Substitutions in a minibinder against a bacterial N-acetyltransferase

The starting design was a 92-residue minibinder against [ribosomal protein bS18]-alanine N-acetyltransferase from Bacillota.

Target sequence: MESIIVRQMELGDIDSVLDIEENSFSIPWTRNAFVTELKKNKLAKYCVVVVDGNVAAYGGMWLVVDEAHITNIAVHPKYRGKGIGKKIVEGLILEGQKINIYRMTLEVRRSNLTAQGLYKKLGFIPCGIRPGYYQDNGEDALIMWKDLV

Starting design: MNPRVREIMEAVTDEDIEEALEIVLEELGDDADPENIDPYTVYLVYLRLFEWIVETFEVPEELRAEVLRELFRKLRVYFPRTSPRAPEGLDQ

The two are predicted to dock like this:
Amino acid sequence: MESIIVRQMELGDIDSVLDIEENSFSIPWTRNAFVTELKKNKLAKYCVVVVDGNVAAYGGMWLVVDEAHITNIAVHPKYRGKGIGKKIVEGLILEGQKINIYRMTLEVRRSNLTAQGLYKKLGFIPCGIRPGYYQDNGEDALIMWKDLV
Amino acid sequence: MNPRVREIMEAVTDEDIEEALEIVLEELGDDADPENIDPYTVYLVYLRLFEWIVETFEVPEELRAEVLRELFRKLRVYFPRTSPRAPEGLDQ
């Protein structure tokens, strides 16, 4: 059976994370940005999903008092359609719960119905709009919140 | 939102944010790219602005958590290149 592990991101994962970045975003973060996030940003928490020893997804959040603000989530194209997106979001939720984060929030494109559907299944609720939030096309962001109880 | 916190957030201007950014970029020197603000730079701006706000507006201890939350939300909008990017590859 395939091994699927969700764990904290480590420095050794960064080459694989950069591969995901370059296949996911037109302006990827640099290696140094990820190194600095892991070593110096005390608010940041990053997780990876590892499938049979390969980093298939990563996600991150900033921990602000009692709230977690999801920053980045990406699944490598090779691993789409396998529930890996759910695994990475569940990993971030679990990490927030371990440290008494009460609420979690994210932004998502209003046009990204697939991601919105996943977030709704995981208990995120639409709560507002950021007009013109995405700079590439001026699209609004849907703001979603989840109580972590 | 506490009305005092709202008043403080409204008093923090884009110029205040830019001044904090300039100081942080100078401190980072060659480790920073002013043309491509990275998440760590935003983190340092956040910490510096919080300290400045607490001192300037004499923020009482009980309001500081709310100031931290609201400042972060303000900076999240101000630095869109380092704000949360749209999730990619979330399927099913």
């Amino acid at each position: 059976m395939e091994s699927i592990i969700v764990r904290q991101m480590e420095l050794g994962d960064i080459d694989s994370v950069l591969d995901i970045e370059e296949n996911s975003f037109s302006i990827p973060w640099t290696r140094n940005a990820f190194v600095t996030e892991l070593k110096k940003n005390k608010l940041a928490k990053y997780c990876v999903v590892v499938v049979d020893g390969n980093v298939a997804a990563y996600g991150g959040m900033w921990l602000v008092v009692d709230e977690a603000h999801i920053t980045n989530i990406a699944v490598h194209p090779k691993y789409r359609g396998k529930g890996i997106g759910k695994k990475i979001v569940e990993g971030l939720i679990l990490e927030g719960q371990k440290i008494n984060i009460y609420r979690m929030t994210l932004e998502v494109r209003r046009s990204n119905l697939t991601a919105q559907g996943l977030y709704k299944k995981l208990g995120f609720i639409p709560c507002g709009i950021r007009p013109g939030y995405y700079q590439d096309n001026g699209e609004d962001a849907l703001i979603m919140w989840k109580d972590l109880v | 939102m506490n009305p005092r916190v709202r008043e403080i957030m409204e008093a923090v201007t884009d110029e205040d944010i830019e001044e904090a950014l300039e100081i942080v970029l100078e401190e980072l020197g060659d480790d920073a790219d002013p043309e491509n603000i990275d998440p760590y730079t935003v983190y340092l701006v956040y910490l510096r602005l919080f300290e400045w706000i607490v001192e300037t507006f004499e923020v009482p201890e009980e309001l500081r958590a709310e100031v931290l939350r609201e400042l972060f939300r303000k900076l999240r909008v101000y630095f869109p290149r380092t704000s949360p990017r749209a999730p990619e590859g979330l399927d099913q």

All structures and effects described here were computationally predicted, and real binding may differ.

The binder met the target with two helices and a tail. On helix 3, P39, Y40, V42, Y43 and Y46 covered a surface that included target W29, N41, L43 and W62. On helix 4, A65 and L68 rested on target V65, and F72 lay against target W62, V64 and H69. Binder R69, R73 and R76 formed salt bridges with target D66, E67 and E107, respectively. The C-terminal loop, or tail, ran past target F25, T71, I73 and Y119. Each trial was compared with the baseline, meaning the best design up to that point.

1. For R85F, in the tail, the model expected binding to hold. Arginine had formed a salt bridge with target E21 and hydrogen bonds with target I27, T71 and N72. Phenylalanine lay against target W62 and T71 instead, while binder E88 gained a salt bridge with target R109. These gains may have offset the lost polar contacts. The baseline was unchanged.

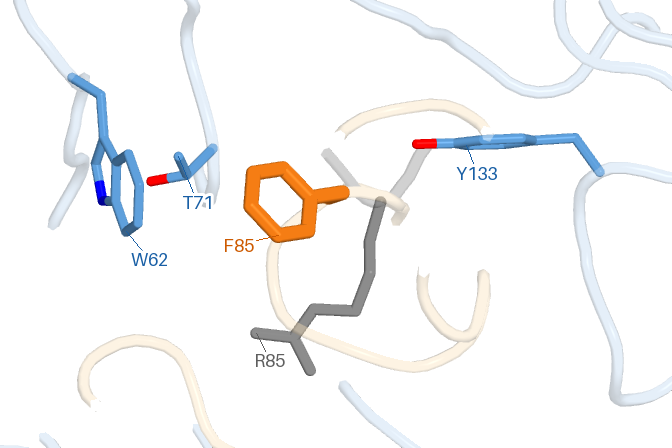
R85F with target W62, T71 and Y133, the old binder laid onto the new pose (old side chain gray, new one orange, target residues blue). Each close-up shows one of several predicted models, with close polar atoms joined by dashes; some don't hold up in repeat predictions, and the text doesn't count them.

2. When R85K was put into the binder, predicted affinity held. Lysine kept the positive charge, but the pose shifted and it touched target S24 in place of arginine's partners. Binder S83 gained contact with target Y134. In this baseline the tail apparently had other, comparable ways to sit, and R85 stayed.

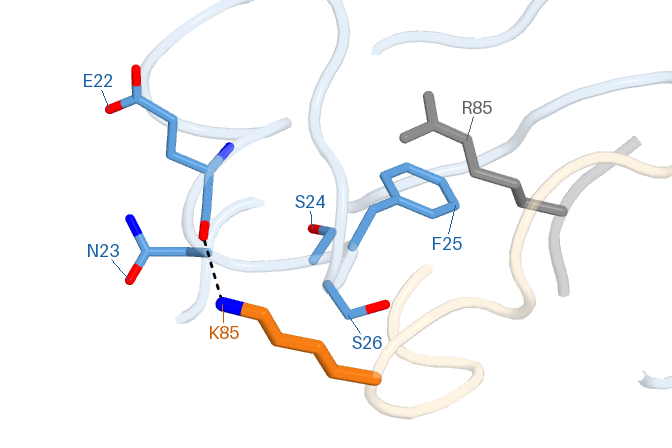
R85K with target E22 through S26, the old binder laid onto the new pose.

3. In a word, the prediction for P80A was better. Proline, near the end of helix 4, had touched target Q135. In a shifted pose, alanine lay against target Y133, and the backbone at binder positions 80 and 81 hydrogen-bonded to target Q135. Proline constrains the backbone and lacks an amide hydrogen, so removing it plausibly let this segment settle. P80A was carried forward.

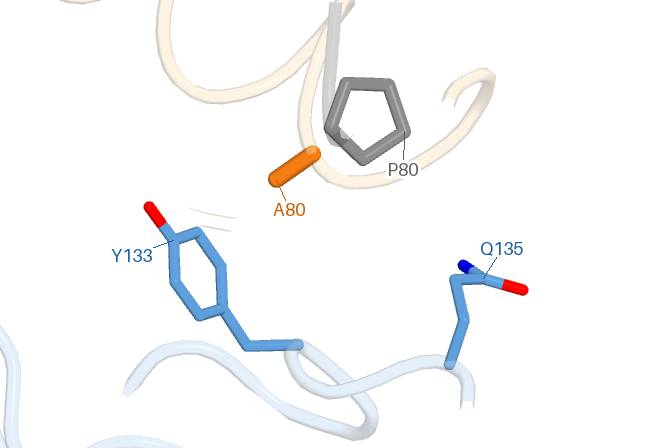
P80A with target Y133 and Q135.

4. For L90S, in the tail, the predicted outcome was no change in affinity. Leucine had touched target I73, G85, L118 and Y119. The smaller serine retained the I73 contact and a backbone hydrogen bond to Y119. New backbone bonds, from binder G89 to target E107 and from binder Q92 to target G85, may have compensated. L90 was kept.

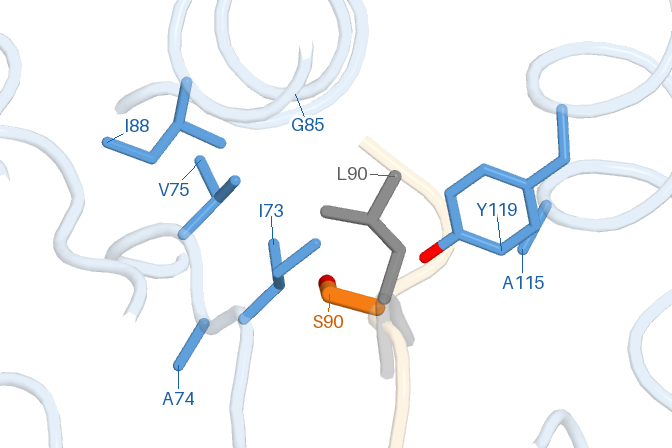
L90S with target I73, G85, A115 and Y119.

5. For E88L, also in the tail, the model expected binding to rise. Glutamate had formed a salt bridge with target R109, and its backbone had bonded to target T71, N72 and I73. The pose shifted, and leucine settled against target W62, while binder R85 gained contact with target I27. Covering the tryptophan with a nonpolar side chain may have outweighed the lost bonds. E88L joined the baseline.

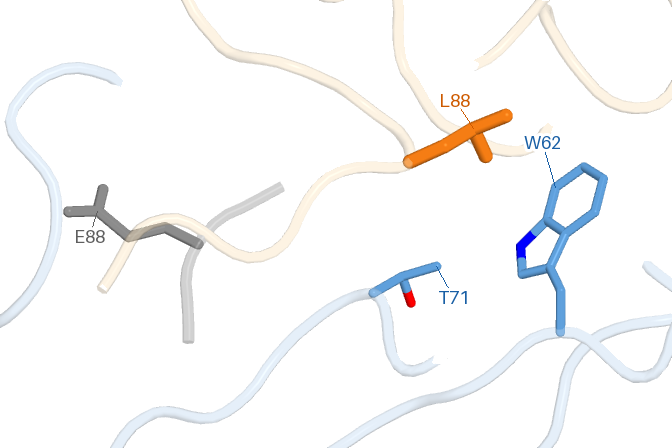
E88L with target W62 and T71, the old binder laid onto the new pose.

6. When P84W was put into the tail, predicted affinity fell. Proline had rested on target I27, whereas tryptophan reached target W62 and T71 in a shifted pose. Binder R85 lost its hold on target I27, and binder S83 lost its backbone bond to target Q135. The bulky ring probably displaced its neighbours, and P84 stayed.

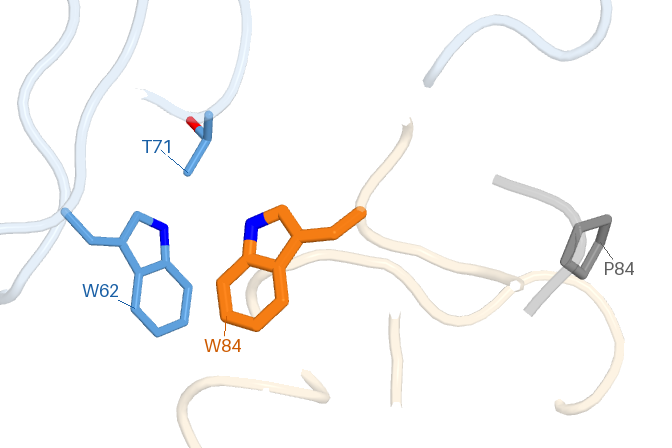
P84W with target W62 and T71, the old binder laid onto the new pose.

7. Summed up in a word, R76K on helix 4 was predicted to be better. Lysine preserved the salt bridge with target E107 and the hydrogen bond to target H69, and it also lay against that histidine. It lost a bond to the backbone of target I70 and sat near the like charge of target R130. A slimmer side chain may have fitted better, though the contacts did not clearly explain the gain. R76K was carried forward.

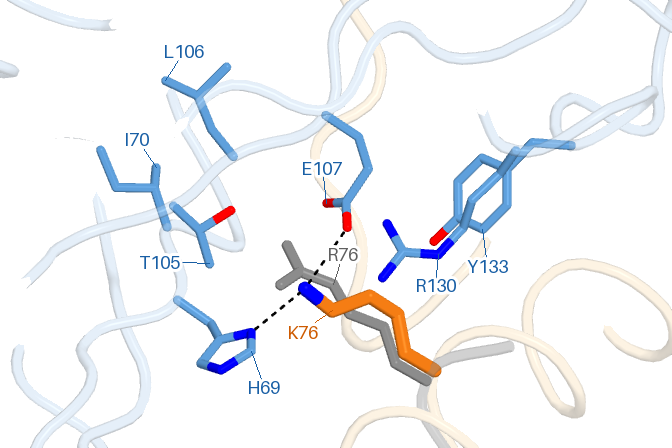
R76K with target H69, I70, E107 and R130.

8. For K76Q, the predicted outcome was unchanged affinity. Glutamine gave up the salt bridge but hydrogen-bonded to both target E107 and R130. Between opposite charges, a neutral amide plausibly shed about as much repulsion as attraction. K76 remained in the baseline.

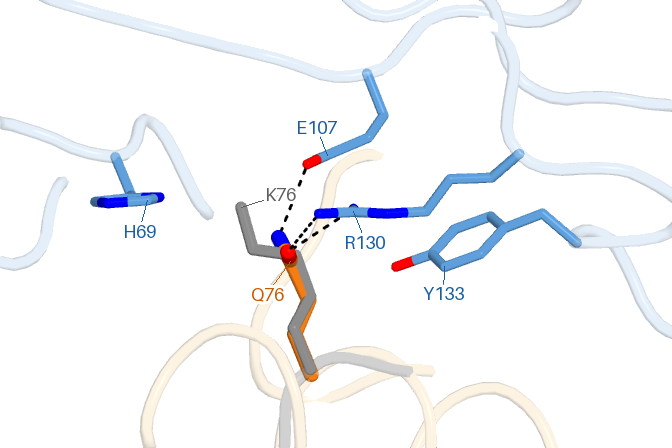
K76Q with target H69, E107, R130 and Y133.

9. For P39Q, on helix 3, the model expected binding to hold. Glutamine kept proline's contacts with target W29 and E37 and added hydrogen bonds to target Y46, W62, T71 and N72. Binder V42, however, lost contact with target W62. Burying an amide costs it its bonds to water, which may explain why the new ones brought no benefit. P39 was retained.

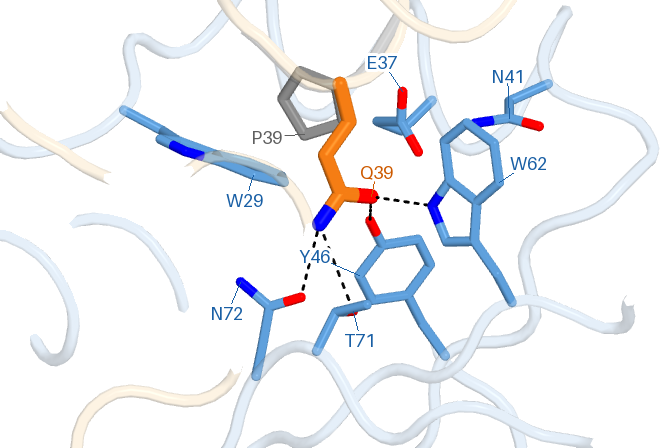
P39Q with target W29, E37, Y46, W62, T71 and N72.

10. When L88Y was put into the tail, predicted affinity dropped. Tyrosine left leucine's place on target W62, touching target T71 and bonding through its backbone to target Y133. Binder A80 and S83 lost their backbone bonds to target Q135. Like glutamate before it, this more polar residue seemed less suited than leucine to covering the tryptophan. L88 stayed.

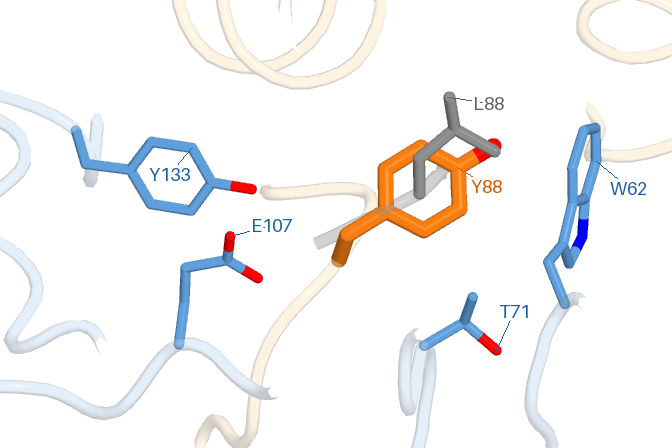
L88Y with target W62, T71, E107 and Y133.

11. In a word, the prediction for A65P was neutral. Alanine and proline both leaned on target V65 from helix 4. Proline often disrupts a helix, but here the small nonpolar contact survived. The baseline kept A65.

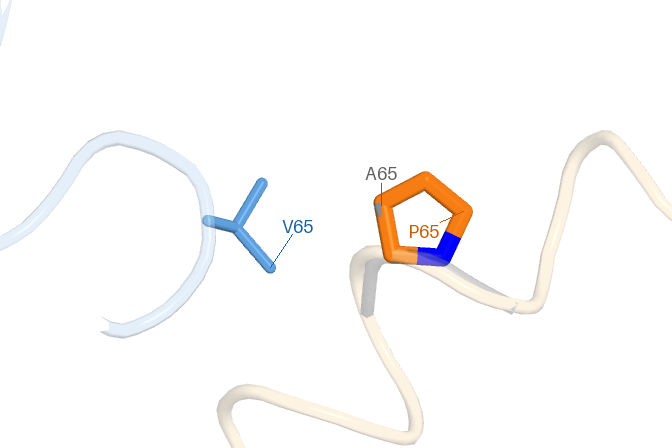
A65P with target V65.

12. For R85M, the predicted outcome was a loss of affinity. Methionine lay along target I27, P28 and W29, but lacked arginine's salt bridge with target E21 and its hydrogen bond to the target I27 backbone. Phenylalanine and lysine had been tolerated in the starting design, so the repositioned tail may have come to depend more on arginine. R85 was kept.

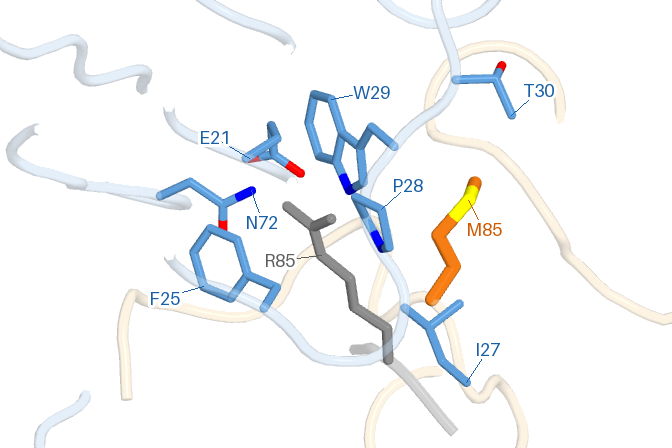
R85M with target E21, F25, I27, P28 and W29.

13. For R85E, the model expected binding to fall. Of arginine's partners, glutamate touched only target I27, and its negative charge could not pair with target E21. Binder L90 also lost contact with target N72, I73 and L106. This again suggested that arginine anchored the tail in this baseline, and the substitution was dropped.

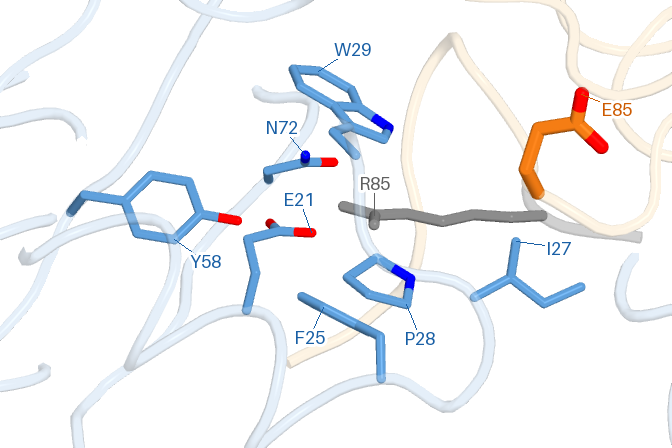
R85E with target E21, F25, I27, W29 and N72.

14. When V77E was put into helix 4, predicted affinity held. Valine had only grazed target R130 and Y133, whereas glutamate formed a salt bridge with that arginine. Binder R81 meanwhile lost its backbone bond to target Q135, which may have cancelled the benefit. V77 stayed.

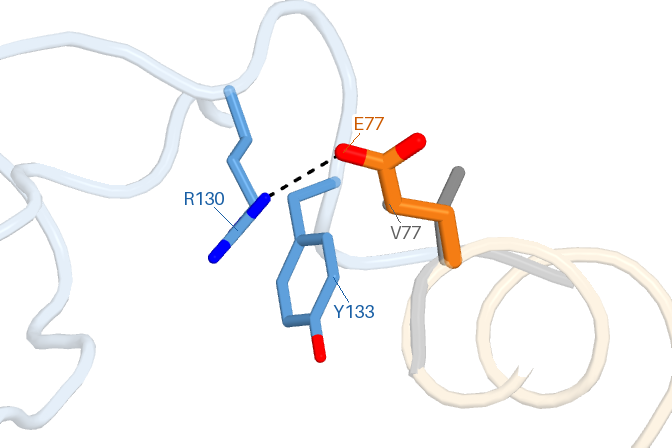
V77E with target R130 and Y133.

15. The one-word prediction for L68M, on helix 4, was neutral. Methionine took over leucine's contact with target V65, and binder V77 gained contact with target R130. Either of these similarly sized nonpolar side chains appeared to serve, and L68 was retained.

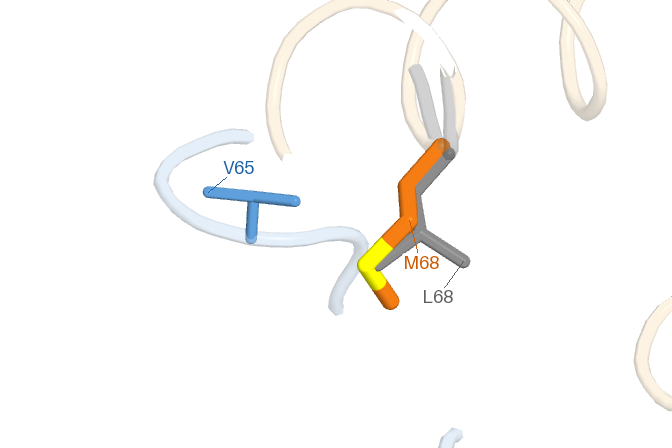
L68M with target V65.

16. For E10D, on helix 1, the predicted outcome was no change in affinity. Neither residue made lasting contact with the target, so shortening the side chain while keeping its charge presumably left the interface alone. The baseline kept E10.

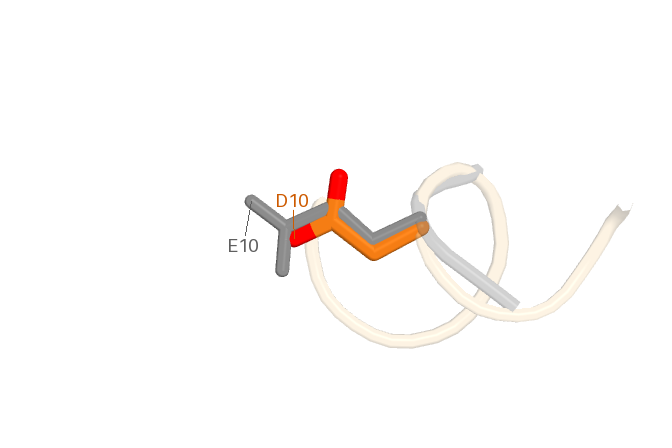
E10D, with no target residue close enough to be drawn.

17. For N36D, in the loop before helix 3, the model expected binding to hold. Asparagine had just brushed target I27, and aspartate found no consistent partner. Elsewhere, binder Q92 gained a bond to the target I73 backbone and binder V42 lost contact with target W62. The position seemed peripheral, and N36 stayed.

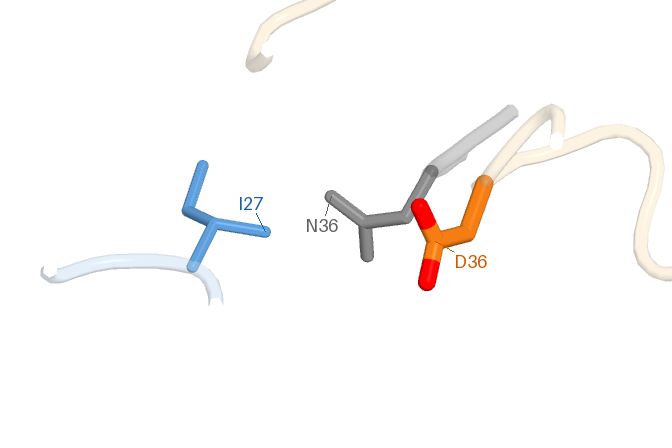
N36D with target I27.

The best design overall was P80A/E88L/R76K. It was predicted to bind far better than the starting design, and its interface was modelled with confidence.

Final design: MNPRVREIMEAVTDEDIEEALEIVLEELGDDADPENIDPYTVYLVYLRLFEWIVETFEVPEELRAEVLRELFRKLKVYFARTSPRAPLGLDQ

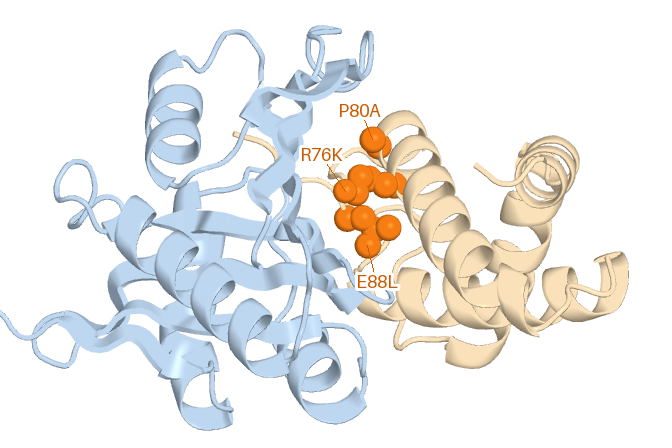
The whole final complex, with the target pale blue, the binder pale orange and the side chains that differ from the start as orange spheres.

For this target, the predictions favored a nonpolar core bordered by complementary charges. Binder V42, Y43, F72 and L88 gathered around target W62, binder P39 and Y40 covered target W29 and N41, and binder R69 and R73 paired with target D66 and E67. Most of these positions were never varied, so their importance was inferred from contacts alone. Against target V65, the nonpolar alternatives tried at binder positions 65 and 68 served equally well.

On helix 4, the predictions favored lysine or glutamine over arginine at position 76, between target E107 and R130, and alanine over proline at 80, where the backbone could bond to target Q135. In the final tail, they favored compact proline at 84, arginine at 85 to pair with target E21, and leucine at 88 against target W62. The choices to avoid were tryptophan at 84, methionine or glutamate at 85, and glutamate or tyrosine at 88. Extra hydrogen bonds or salt bridges, as at binder positions 39 and 77, were not enough to raise predicted affinity.